A phenylalanine on one of the target's helices is the landmark of this site: in the starting model, side chains from two binder helices gather around its ring. The target is a heavy metal-binding domain-containing protein from Flavobacteriales, and the design is an 89-residue minibinder. None of these binders has been made or tested, so every structure and binding effect is a prediction.

Here is the target: MILTTTQNIEGHNIVDYLGIVSGIAYNNSYNHKGKKLSFKEMFNVSKYYQVYAEGLEIIKEEAFQKLKENAQQLKANAVVGIKVDIEPLSNSSHMVVSITGTAVKVAI

And here is the starting design: SPNLPLGRYLRDMVHALIEDLDEEPDEGFDEFRRDARDSFRRLRFEYGVSKKDMSKVIRMLEKHRDEIGGNKIKAEQFQEIINIVKEIQ

That phenylalanine is the target's Phe39, and with Met42 and Phe43 it forms a hydrophobic patch. The binder's first helix lies against this patch and also reaches the target's Tyr30, Tyr48 and a polar loop around Ser93. Its second helix meets the target's Phe39, Lys40 and Phe43. We compare each mutant with the reference, the best design so far.

We begin with P5A, which leaves predicted binding unchanged. The proline, in the binder's opening loop, has no steady contact. Alanine hydrogen-bonds through its backbone to the target's Tyr49, but the binder's Leu4 stops packing on that same tyrosine. The changes may simply cancel, and we keep the proline.

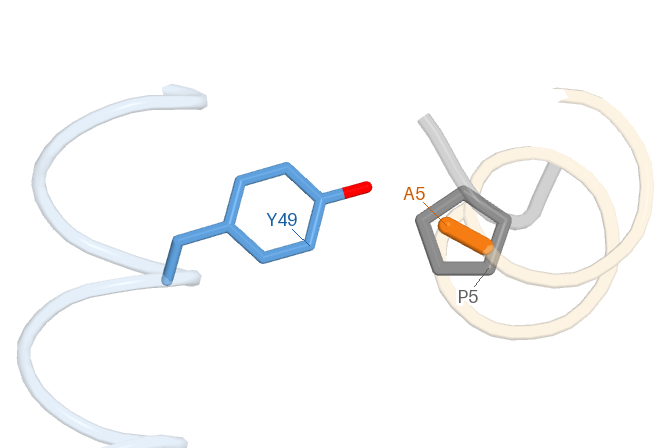
P5A near the target's Tyr49, with the old side chain in gray, the new one in orange and target residues in blue. Dashes in these pictures mark polar contacts in a single prediction; the discussion ignores those that don't recur across predictions.

With H15M, predicted binding is again unchanged. This first-helix histidine packs on the target's Tyr30 and Ser92 and hydrogen-bonds to Ser93. Methionine keeps only the Tyr30 packing, so the serine contacts appear dispensable here. The reference stays as it is.

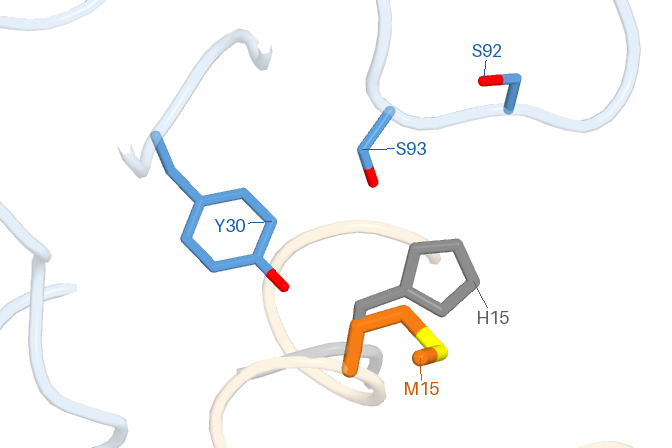
H15M with the target's Tyr30, Ser92 and Ser93.

R11D, a turn earlier on the helix, also makes no real difference to predicted binding. Arginine hydrogen-bonds to the backbone of the target's Ser90 and packs on Asn91, while the short aspartate holds on to nothing. Even a charge reversal is tolerated, which suggests that this position contributes little in the starting design. We leave it as arginine.

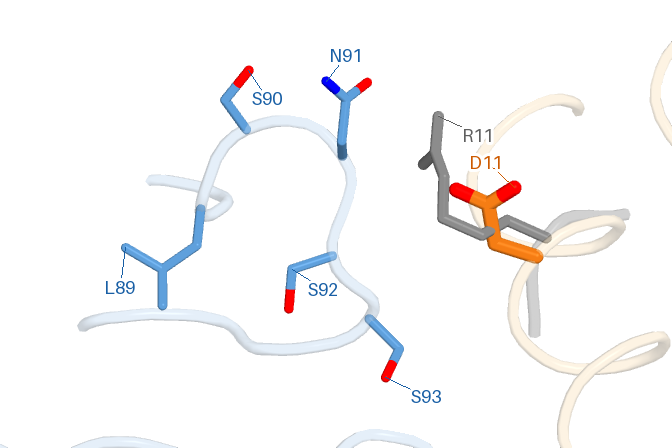
R11D beside the target's loop from Leu89 to Ser93.

Next is Y9W, and predicted binding is improved. The first-helix tyrosine hydrogen-bonds to the backbone of the target's Met42 and packs on Met42 and Tyr48. Tryptophan does all of this and also reaches the target's Phe43 and Val45. Its larger ring probably covers more hydrophobic surface while still offering a hydrogen-bond donor. This mutant becomes the reference.

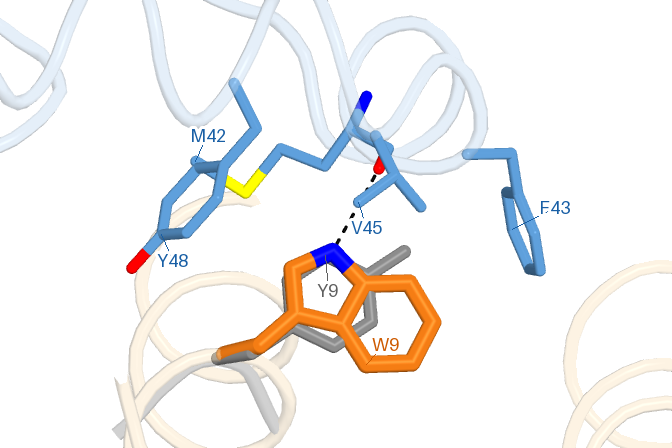
Y9W with the target's Met42, Phe43, Val45 and Tyr48.

S1N/W9S/I73K sharply reduces predicted binding. The mutant has no reliably modelled position on the target, so we cannot read its contacts. The binder's Ser1, at the chain's tip, and Ile73, in the fourth helix, have no steady target contacts in the reference. That makes the loss of the tryptophan ring the likeliest cause, though a lysine replacing isoleucine could also disturb the fold. We keep none of these substitutions.

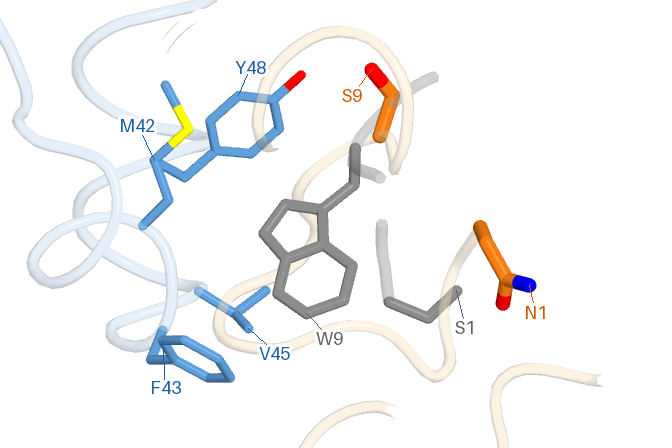
W9S and S1N, laid onto the reference's pose, with the target's Met42, Phe43, Val45 and Tyr48.

For H15N/L17M/D35E, predicted binding is improved. Asparagine keeps the histidine's packing on the target's Tyr30 and its hydrogen bond to Ser93, but lets go of Ser92. Methionine packs on the target's Phe39, as leucine does. On the second helix, glutamate preserves the aspartate's salt bridge to the target's Lys40. Elsewhere, the binder's Arg8 gains packing on the target's Pro88. With such similar contacts, no single substitution can take the credit, and all three enter the reference.

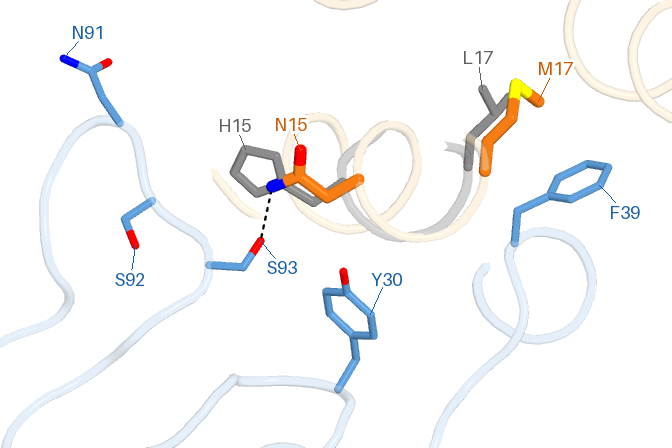
H15N and L17M with the target's Tyr30, Phe39, Asn91, Ser92 and Ser93.

D12I brings a large reduction in predicted binding. This aspartate, in the middle of the first helix, hydrogen-bonds to the target's Tyr48 and Ser93 while packing on Tyr30, Met42 and Tyr48. With isoleucine, no convincing complex emerges. A branched hydrocarbon cannot accept hydrogen bonds, and it may leave those hydroxyls without a partner. The aspartate stays.

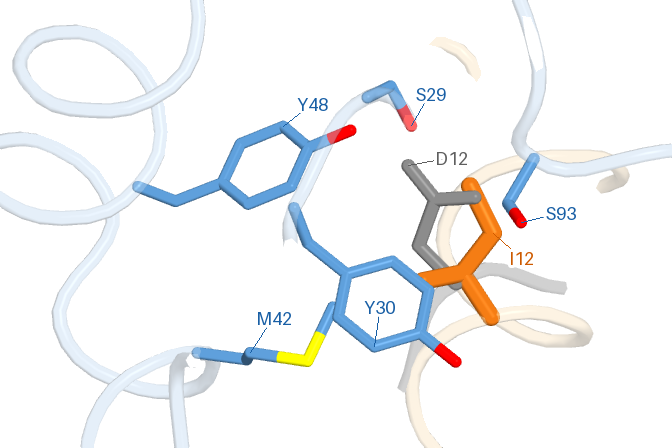
D12I among the target's Ser29, Tyr30, Met42, Tyr48 and Ser93.

E19D shortens a first-helix side chain by one carbon, and predicted binding is improved. Glutamate hydrogen-bonds to the target's Tyr30 and packs on Tyr30 and Lys36, whereas aspartate keeps just the hydrogen bond. Meanwhile, the backbone of the binder's Asn15 gains a hydrogen bond to that tyrosine. Perhaps the shorter acid lets the helix settle better against it. We carry Asp19 forward.

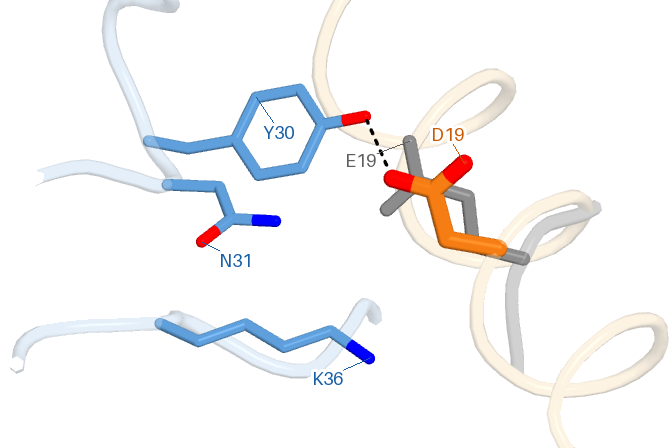
E19D with the target's Tyr30, Asn31 and Lys36.

With A16N, predicted binding is greatly reduced. The first-helix alanine packs on the target's Tyr30, Phe39 and Met42, and its backbone hydrogen-bonds to Tyr30. Asparagine keeps all that and adds a hydrogen bond to the backbone of the target's Leu37. But the binder's Asp12 loses its packing on the target's Met42, and the binder's Met13 comes away from Phe43. The extra bulk seems to unseat the neighbors, and we keep alanine.

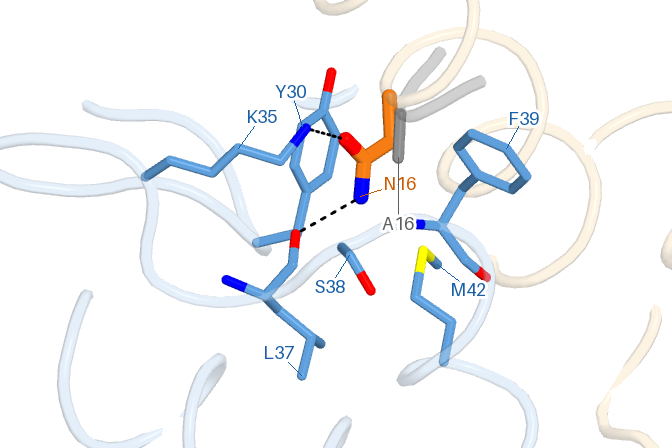
A16N with the target's Tyr30, Leu37, Ser38, Phe39 and Met42.

D12G also reduces predicted binding steeply. In the current reference, the aspartate hydrogen-bonds to the target's Ser29 as well as Tyr48 and Ser93. Glycine has no side chain to offer, and the model finds no dependable placement. Glycine may weaken the helix too, but what it shares with isoleucine is the missing carboxylate, which points to those hydrogen bonds. The reference stands.

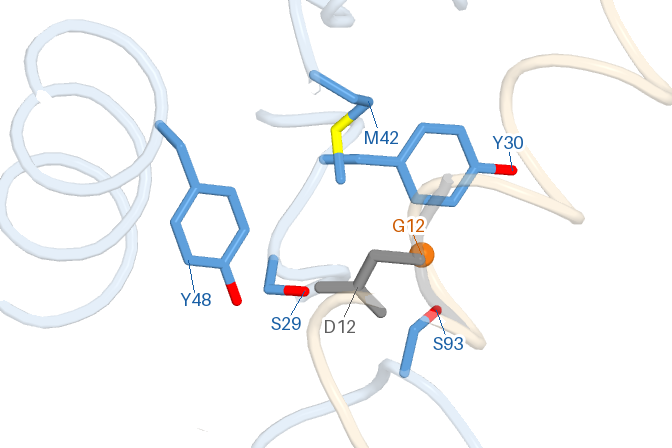
D12G among the target's Ser29, Tyr30, Met42, Tyr48 and Ser93.

Under A16V, predicted binding is heavily reduced. Valine keeps the alanine's packing and adds the target's Ser38, yet the backbone hydrogen bonds from binder positions 15 and 16 to the target's Tyr30 both disappear. The binder's Asp12 again loses the target's Met42. A nonpolar replacement suffers as the polar one does, so size is the likely problem. Alanine remains.

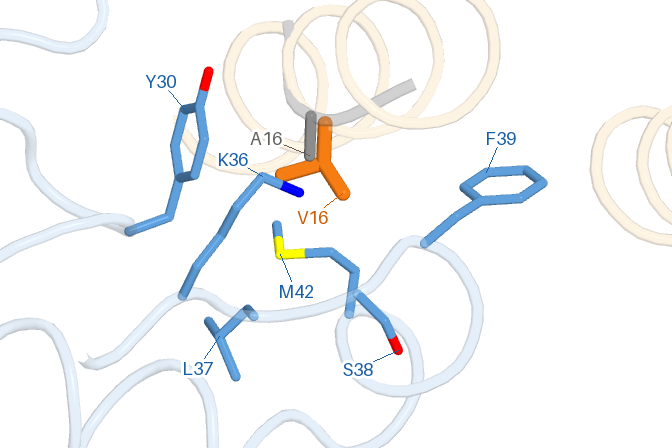
A16V with the target's Tyr30, Lys36, Leu37, Ser38, Phe39 and Met42.

A16Q likewise leaves predicted binding far below the reference. Glutamine extends beyond the alanine's partners to the target's Leu37 and Ser38, but the same backbone hydrogen bonds to Tyr30 go, although the binder's Asp12 forms one instead. That aspartate also loses the target's Ser29 and Met42. Touching more of the target apparently cannot make up for a poorly seated helix, so we pass over this mutant.

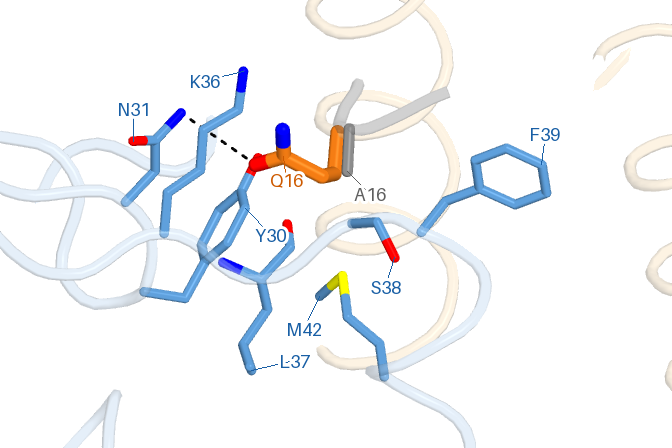
A16Q with the target's Tyr30, Asn31 and Lys36 through Phe39, plus Met42.

Now R8M, for which predicted binding is reduced. Early in the first helix, arginine packs on the target's Tyr52 and Pro88 and hydrogen-bonds to the backbone of Leu89 and Ser92. Methionine retains only the Tyr52 packing. It has much of the reach, but lacks the guanidinium group that donates hydrogen bonds to backbone carbonyls. We keep arginine.

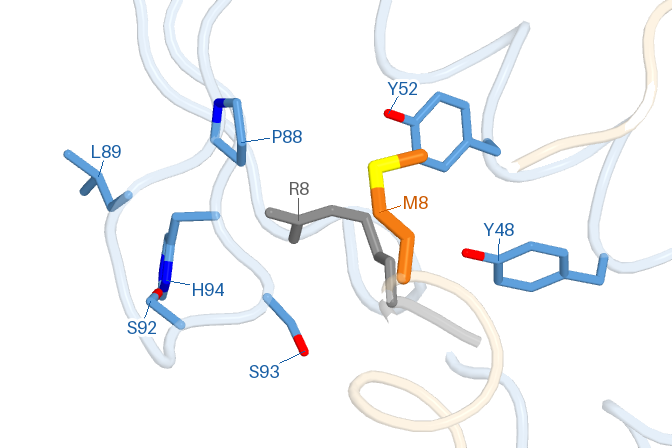
R8M with the target's Tyr48, Tyr52, Pro88, Leu89 and Ser92 through His94.

R11K/E23L/R42H reduces predicted binding. The binder's Arg11 hydrogen-bonds to the target's Asn91 and packs on Asn91 and Ser92; lysine bonds to the Ser90 backbone instead. Leucine at the end of the first helix gives up the glutamate's salt bridge to the target's Lys36. On the second helix, histidine packs on the target's Phe43, as arginine does. We cannot divide the cost among the three, and none is retained.

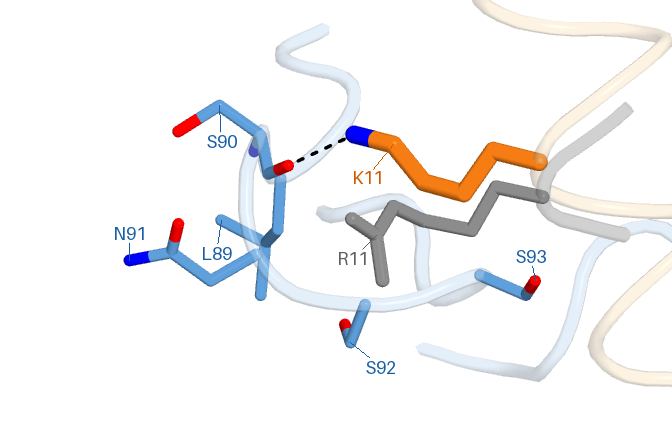
R11K beside the target's loop from Leu89 to Ser93.

With R8T, predicted binding is reduced as well. Threonine only grazes the target's Tyr48 and Tyr52, and the arginine's hydrogen bonds to the loop are gone. A polar side chain is apparently not enough if it is too short to get there. The reference holds.

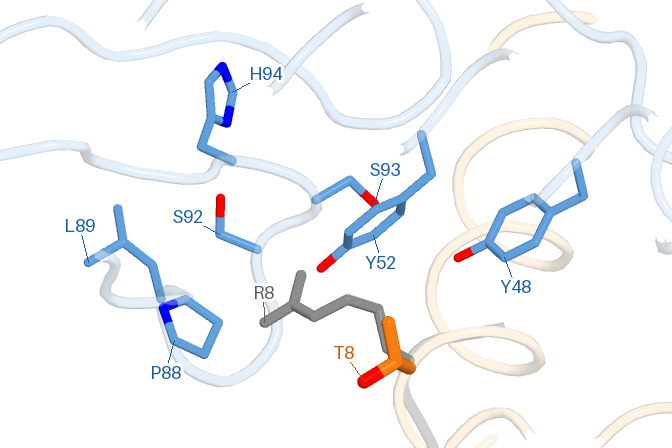
R8T with the target's Tyr48, Tyr52, Pro88, Leu89 and Ser92 through His94.

R8I, too, gives reduced predicted binding. Isoleucine keeps the packing on the target's Pro88 but loses Tyr52 and the hydrogen bonds. As with methionine and threonine, the binder's Arg11 switches from the target's Asn91 to the Ser92 backbone, without making up the loss. The common thread seems to be the missing grip of position 8 on the loop, so Arg8 stays.

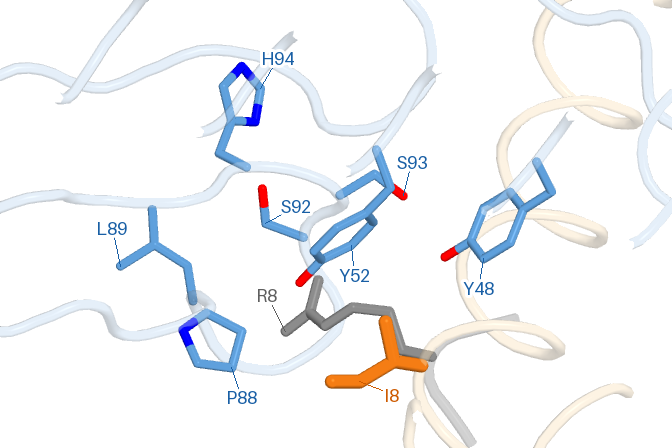
R8I with the target's Tyr48, Tyr52, Pro88, Leu89 and Ser92 through His94.

Predicted binding is reduced for R11T/E23Y/F32Q. Threonine still packs on the target's Ser92 but loses Asn91, and tyrosine makes no steady contact in place of the salt bridge to the target's Lys36. On the second helix, glutamine gives up the phenylalanine's packing on the target's Phe39. Losing that aromatic pairing is a plausible cost, but it is not isolated here. We set all three aside.

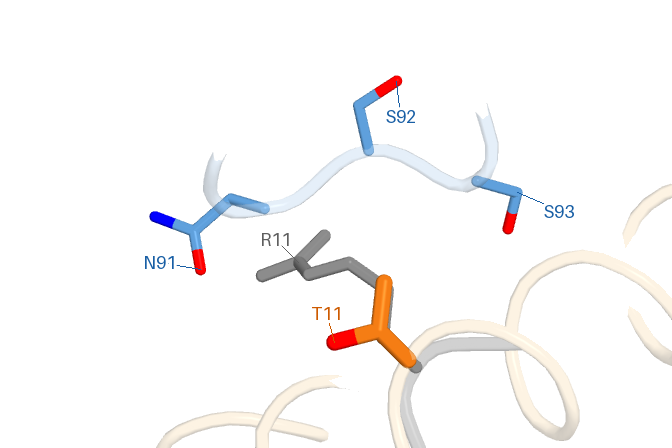
R11T with the target's Asn91, Ser92 and Ser93.

E23Q leaves predicted binding unchanged. The glutamate's salt bridge to the target's Lys36 becomes a neutral hydrogen bond, so the charge itself seems unnecessary. Whether the contact could be dropped entirely remains open, because leucine and tyrosine each arrive with other substitutions. The reference keeps its glutamate.

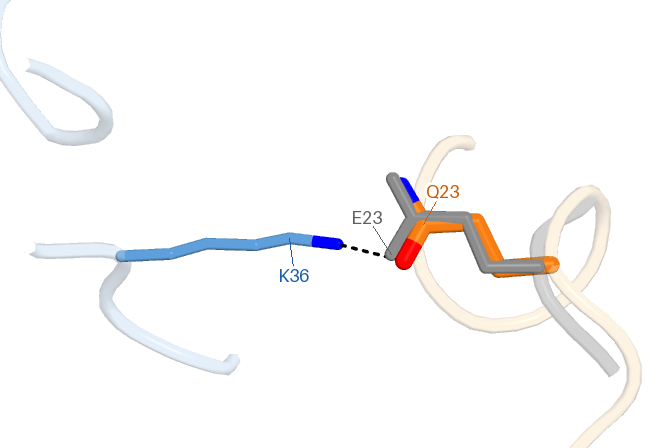
E23Q with the target's Lys36.

With N15E, predicted binding is greatly reduced. Glutamate still packs on the target's Tyr30 and hydrogen-bonds to Ser93, but the backbone bond to Tyr30 goes, as does the salt bridge from the binder's Asp20 to the target's Lys36. These changes hardly explain so large a drop. Neutral histidine and methionine score alike earlier, so charge is a suspect: glutamate sits between the binder's Asp12 and Asp19, where repulsion could disturb the helix. We keep asparagine.

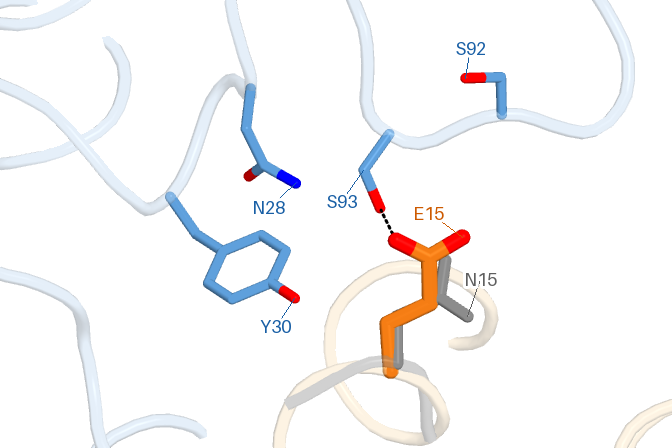
N15E with the target's Asn28, Tyr30, Ser92 and Ser93.

The best design overall therefore carries Y9W/H15N/L17M/E19D/D35E. Its predicted binding is greatly improved over the start, and its interface is modelled with confidence.

Here is its sequence: SPNLPLGRWLRDMVNAMIDDLDEEPDEGFDEFRREARDSFRRLRFEYGVSKKDMSKVIRMLEKHRDEIGGNKIKAEQFQEIINIVKEIQ

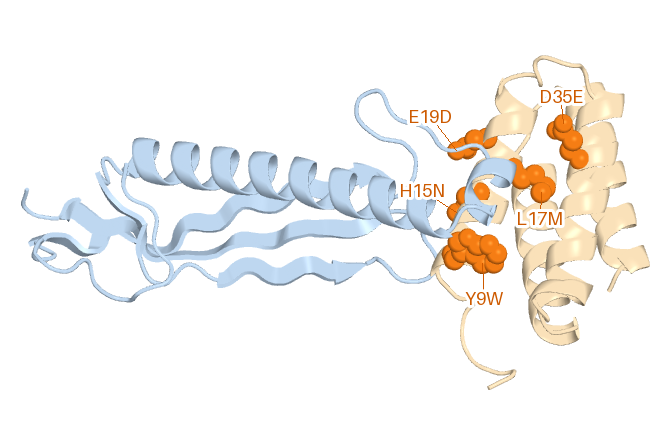
The final complex, with the target in pale blue, the binder in pale orange and the side chains that differ from the start as orange spheres.

So what does this target want? The predictions favor a binder whose first helix carries the interface through positions 8, 9, 12 and 16. Position 8 calls for arginine, long enough to donate hydrogen bonds to the target's loop backbone. Position 9 favors tryptophan, spread across the target's Met42, Phe43 and Tyr48. Position 12 favors aspartate among the hydroxyls of the target's Ser29, Tyr48 and Ser93. Position 16 favors alanine, small enough to let the helix lie close to the target's Tyr30 and Phe39.

Around that core, the preferred model has a neutral residue at binder position 15 and a short acid at 19, both meeting the target's Tyr30. The binder's Met13, Met17 and Phe32 cover the target's Phe39, and its Glu35 pairs with the target's Lys40, though their individual contributions are not established. Binder position 23 accepts either an acid or an amide toward the target's Lys36.

The predictions argue against adding bulk at binder position 16, removing the carboxylate at 12, replacing the arginine at 8 with a short or nonpolar side chain, and placing glutamate at 15. Above all, they favor keeping that first helix closely seated, even when a larger side chain would touch more of the target.